Interviewer: The target is a GIY-YIG domain-containing protein from Deinococci.

Target sequence: MPLLARWRPLRTLPARRGREALPGVYELADEGKRLIYIGQSTRDAPNRIRQHLESSKCMKEHIRFWRYTYSRIPKAEEASEIEKYRYKHGDLPRFNRIKPTRRDGQSRYLERTTEQ

Starting antibody Fv, numbered sequentially along each chain: VH: QVQLLESGGKLVKPGGSLRLSCAASGFTFSDDHMIWIRQAPGKGLEWISYILSGTDYTIYADSLMGRFTISRDNAKNSLYLQMNSLRTEDTAVYYCARDGPFRLSPGLLVALADHWGQGTLVTVSS VL: DIVMTQSPLSLPVTPGEPASISCRSSQSHDDDDEVHLLEWYLQKPGQSPQLLIYLTSYRFSGVPDRFSGSGSGTDFTLKISRVEAEDAGVYYCMQPSGDSLTFGGGTKVEIK

Designer: All structures and outcomes here come from computer predictions, not measurements.

Interviewer: The first candidate is VH H33P+L52G. VH His33 hydrogen-bonds to the target's Glu77, and VH Leu52 packs against it. What would you expect this to do to binding, if anything?

Designer: Probably weaken it. The model can no longer place the antibody with confidence. Proline cannot donate that hydrogen bond and glycine has no side chain to pack, so either change could be responsible. The starting design remains our template.

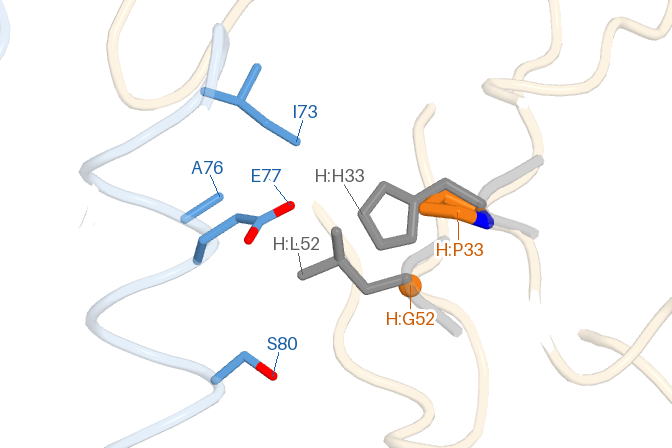
VH H33P+L52G overlaid on the earlier pose near Glu77 and Ser80, with old side chains gray, new ones orange and target residues blue. Throughout, dashed lines are the polar contacts of just the one model drawn; some don't hold up in repeat predictions, and the text doesn't count them.

Interviewer: VH Leu112, in CDR-H3, only grazes the target's Arg72. True or false: with VH L112V, the antibody is predicted to bind less well than the template.

Designer: False; it is predicted to bind better, and becomes the template. Valine also just grazes Arg72. Elsewhere, VH Ser105 gains a hydrogen bond to the target's Glu20, and VL Leu55 and VL Asp99 pack against its Leu22 and Ile73, while VL Gly98 loses a backbone bond to its Lys75. The benefit may be indirect, through how the loop settles.

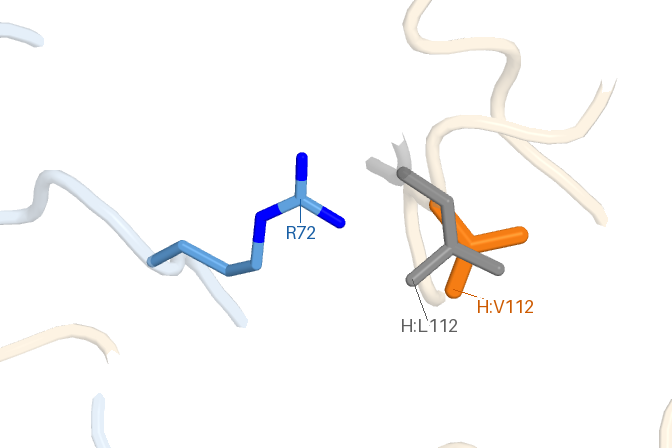
VH L112V beside the target's Arg72.

Interviewer: VL Glu34 brushes the target's Arg43, and VL Pro96 rests against its Arg72. Evaluate VL E34Q+P96S: better, worse or equivalent?

Designer: Equivalent in the prediction, so the template stays. The glutamine finds no lasting partner, while the serine packs against Arg72 and hydrogen-bonds to it. The pose shifts, bringing CDR-H2 against the target's Tyr109, Leu110 and Glu111, but Arg72 loses its hydrogen bond with VH Tyr50 and its packing with VL Glu39. Gains and losses may cancel.

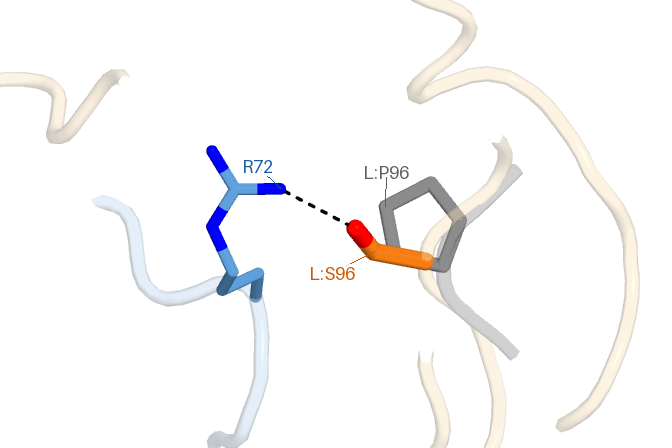
VL P96S at the target's Arg72, with the old binder overlaid on the new pose.

Interviewer: VH Leu109 packs against the target's Leu4 and pairs backbones with its Tyr70. VL Tyr58 hydrogen-bonds to the target's Arg19. Does VH L109T+VL Y58W impair binding?

Designer: Yes, predicted binding is impaired, and we keep neither change. The threonine hardly reaches Tyr70, and the tryptophan lies against Arg19 without the hydrogen bond. VL Asp99 also loses contact with the target's Ile73 and Lys75. A shorter, polar side chain may anchor CDR-H3 poorly, but losing the tyrosine hydroxyl could matter too.

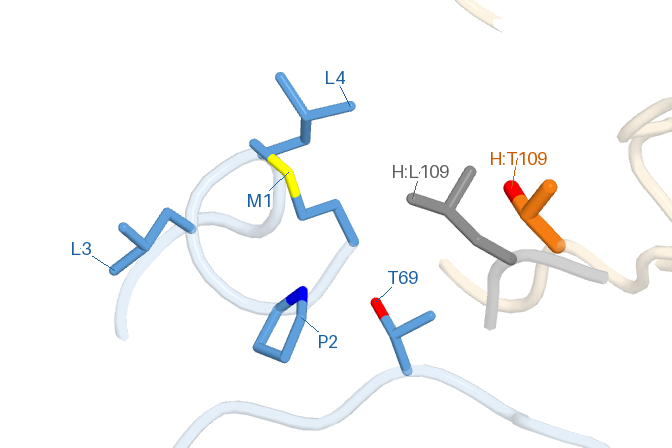
VH L109T near the target's Pro2, Leu4 and Thr69.

Interviewer: VH Tyr50 hydrogen-bonds to the target's Arg72 and packs against its Ile73, while VL Asp32 has no stable contact. True or false: VH Y50E+VL D32T is predicted to bind less tightly than the template.

Designer: True, far less tightly, with no reliable placement in the model. Both changes are dropped. Glutamate might seem a natural partner for arginine, but it lacks the ring that covers Ile73. That is my suspicion, though this pair cannot isolate it.

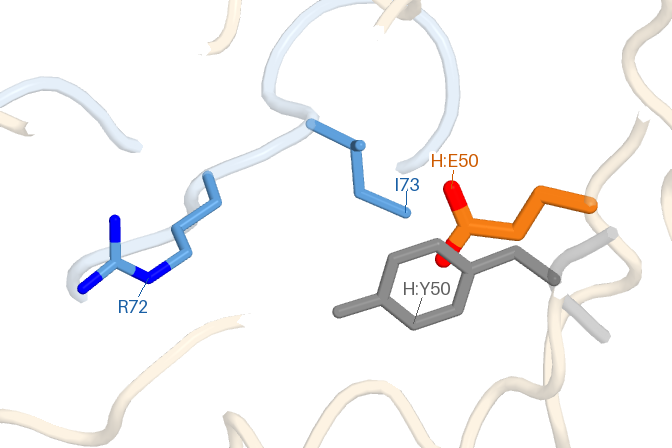
VH Y50E by the target's Arg72 and Ile73.

Interviewer: VL Leu101, in CDR-L3, packs against the target's Arg72. Could VL L101D cost the antibody some grip?

Designer: Yes, the predicted grip loosens greatly, and no convincing pose emerges. We keep the leucine. That arginine already has acidic partners in VH Asp99 and VL Glu39, so aspartate probably crowds in more negative charge while removing a nonpolar wall.

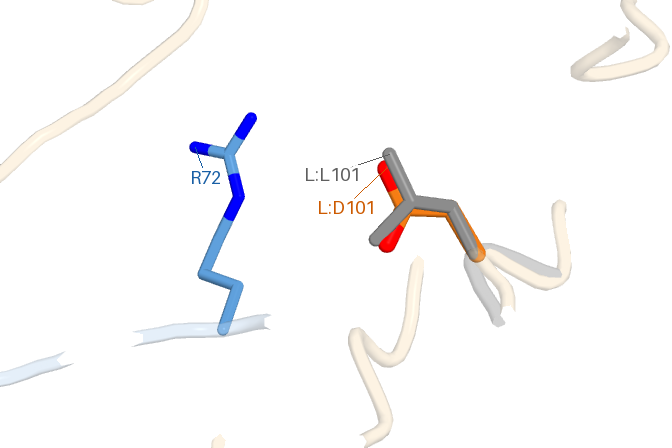
VL L101D overlaid on the earlier pose beside the target's Arg72.

Interviewer: VH Gly107 lightly touches the target's Arg8, Glu20 and Tyr68, and VH Ala113 skims its Arg72. What do you expect from VH G107H+A113L?

Designer: Probably stronger binding, and both changes enter the template. The histidine packs against Arg8 and hydrogen-bonds to it, while the leucine still only skims Arg72. Adding a polar ring where there was no side chain is the visible explanation, although the leucine could help by supporting the loop.

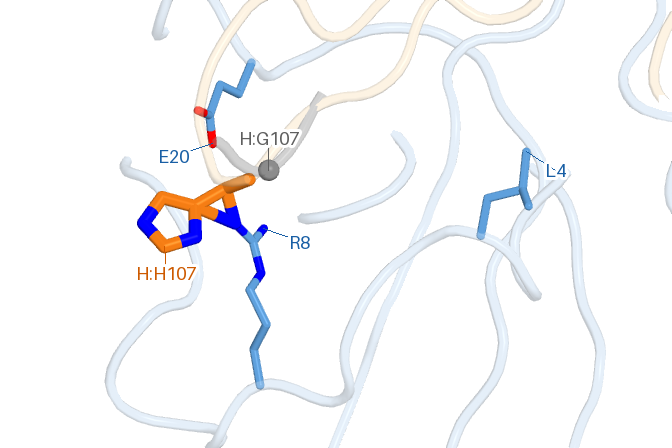
VH G107H among the target's Leu4, Arg8 and Glu20.

Interviewer: VH Asp99 and VL Glu39 each form a salt bridge with the target's Arg72. True or false: with VH D99W+VL E39R, predicted binding falls short of the template's.

Designer: True, by a wide margin, so neither is kept. The model cannot settle on a pose. Arg72 loses both counter-charges and is offered a bulky ring and another positive charge, which probably spoils its pocket. How much each change contributes is unknown.

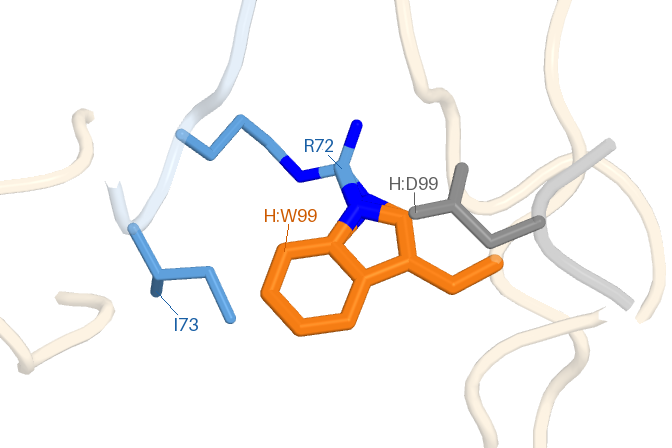
VH D99W next to the target's Arg72 and Ile73.

Interviewer: VH Pro101 packs against the target's Met1. VL Asp99 lies along its Ile73, Lys75 and Ala76, hydrogen-bonding to the backbone of the last two. Is VH P101V+VL D99N better, worse or equivalent?

Designer: Worse, by prediction, and the template stands. The valine makes no consistent contact, and the asparagine only brushes those three target residues. A carboxylate suits the exposed backbone NH groups at the start of a helix, and a neutral amide may hold them less well. The valine could share the blame.

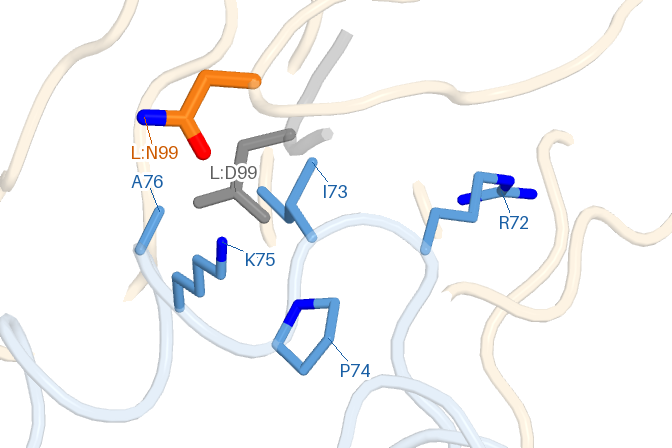
VL D99N along the target's stretch from Arg72 to Ala76.

Interviewer: VH Tyr57 lies on the target's helix, against Ala76, Ala79 and Ser80. Does VH Y57L impair binding?

Designer: No, predicted binding is essentially intact, though the template keeps its tyrosine. The pose shifts, with the leucine packing against the target's Ser80 and Tyr109, and VH Thr55 reaching its Glu83. The ring seems dispensable when other packing compensates.

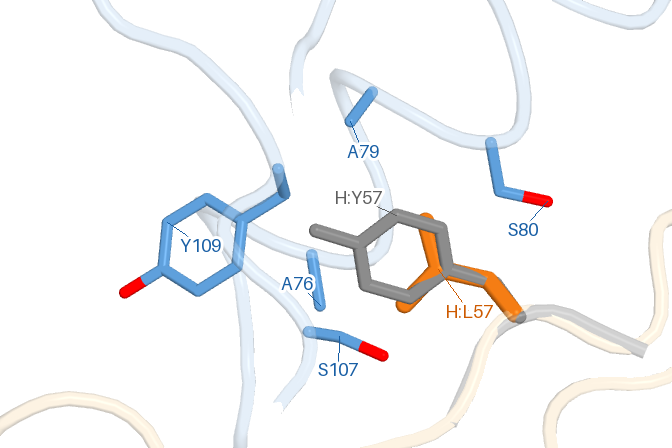
VH Y57L near the target's Ala76, Ser80 and Tyr109, with the old binder overlaid on the new pose.

Interviewer: Back to VH Tyr50, with its hydrogen bond to the target's Arg72 and packing against Ile73. True or false: VH Y50G is predicted to bind less tightly.

Designer: True, much less tightly, so tyrosine stays. Glycine keeps no steady hold on the target. This change stands alone, so it shows that the side chain matters in the model. With the glutamate candidate, it suggests a need for ring and hydroxyl, though it doesn't separate their roles.

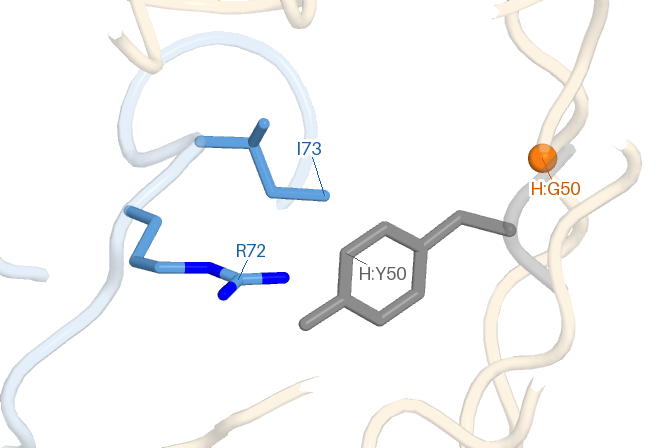
VH Y50G facing the target's Arg72 and Ile73.

Interviewer: VH Thr55 hydrogen-bonds to the target's Ser80 and packs against its Lys84. VL Leu37 contacts the target's Pro23 and Tyr70. Could VH T55V+VL L37V loosen the grip?

Designer: No, the predicted grip tightens, and both join the template. VH Val55 gives up the hydrogen bond but packs against the target's Glu83, Lys84 and Tyr87, while VL Val37 retains only Tyr70. The carbon-rich parts of those helix side chains may suit valine, but neither change can be credited alone.

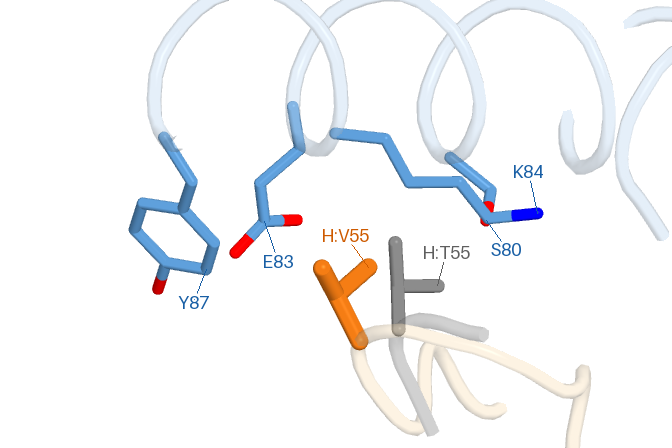
VH T55V by the target's Ser80, Glu83, Lys84 and Tyr87.

Interviewer: VH Pro101 still rests on the target's Met1. What would you expect of VH P101Y?

Designer: It probably strengthens binding, and it goes into the template. The tyrosine packs against the target's Pro2 and Thr69, apparently reaching surface that proline and the earlier valine could not. VH Leu52 gains packing with the target's Ser80, and VH Ser105 a hydrogen bond to its Glu20. Meanwhile VH His33 leaves the target's Met1, and VH Arg103 comes near its like-charged Arg8.

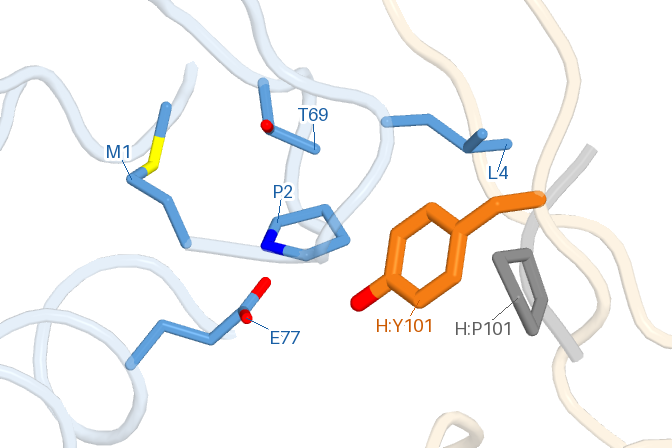
VH P101Y near the target's Met1, Pro2 and Thr69.

Interviewer: VH Phe102 has no regular target contact, and VH Val112 just brushes the target's Arg72. True or false: with VH F102I+V112I, predicted binding no longer matches the template's.

Designer: False; it is predicted to bind about as well, and the template is unchanged. Neither isoleucine adds a contact. The target's Arg8 loses both the nearby charge of VH Arg103 and a hydrogen bond to the backbone of VH Pro106, which may offset each other.

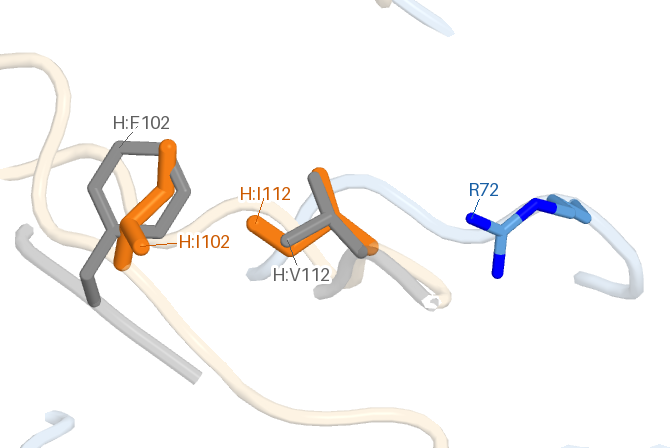
VH F102I+V112I with the target's Arg72.

Interviewer: Which design comes out best overall?

Designer: The one carrying VH T55V+P101Y+G107H+L112V+A113L and VL L37V. It is predicted to bind far better than the starting design, with a confidently modelled interface.

Its sequence: VH: QVQLLESGGKLVKPGGSLRLSCAASGFTFSDDHMIWIRQAPGKGLEWISYILSGVDYTIYADSLMGRFTISRDNAKNSLYLQMNSLRTEDTAVYYCARDGYFRLSPHLLVAVLDHWGQGTLVTVSS VL: DIVMTQSPLSLPVTPGEPASISCRSSQSHDDDDEVHVLEWYLQKPGQSPQLLIYLTSYRFSGVPDRFSGSGSGTDFTLKISRVEAEDAGVYYCMQPSGDSLTFGGGTKVEIK

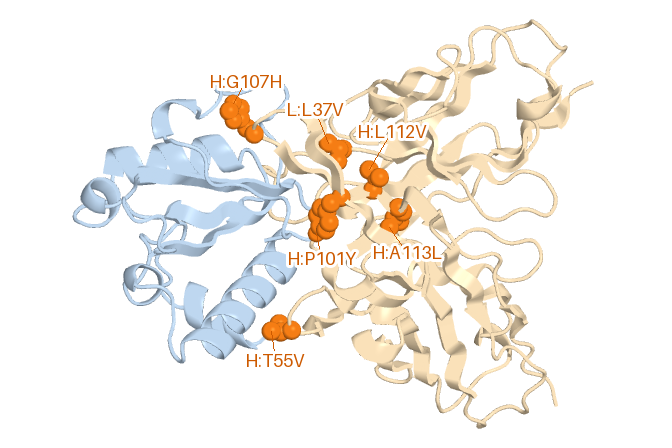
The whole final complex, with the target pale blue, the antibody pale orange and side chains that differ from the start as orange spheres.

Interviewer: What does this target want from a binder?

Designer: The predictions favor enclosing its Arg72, with acids at VH Asp99 and VL Glu39, nonpolar packing from VL Leu101, and a hydrogen bond from VH Tyr50, whose ring also covers the target's Ile73.

On the target's helix, they favor VL Asp99 against the backbone of Lys75 and Ala76, VH His33 bonding to Glu77, and nonpolar side chains at VH Leu52 and VH Val55. In CDR-H3, they favor VH Leu109 pairing backbones with the target's Tyr70, and rings at VH Tyr101 and VH His107, the latter ending up against the target's Thr12, Glu20 and Trp66. Several of these preferences rest on paired changes.

They argue against stripping the acids around Arg72, putting another in place of its nonpolar wall, or shrinking VH Tyr50. VH positions 57 and 102 and VL positions 34 and 96 appear more forgiving.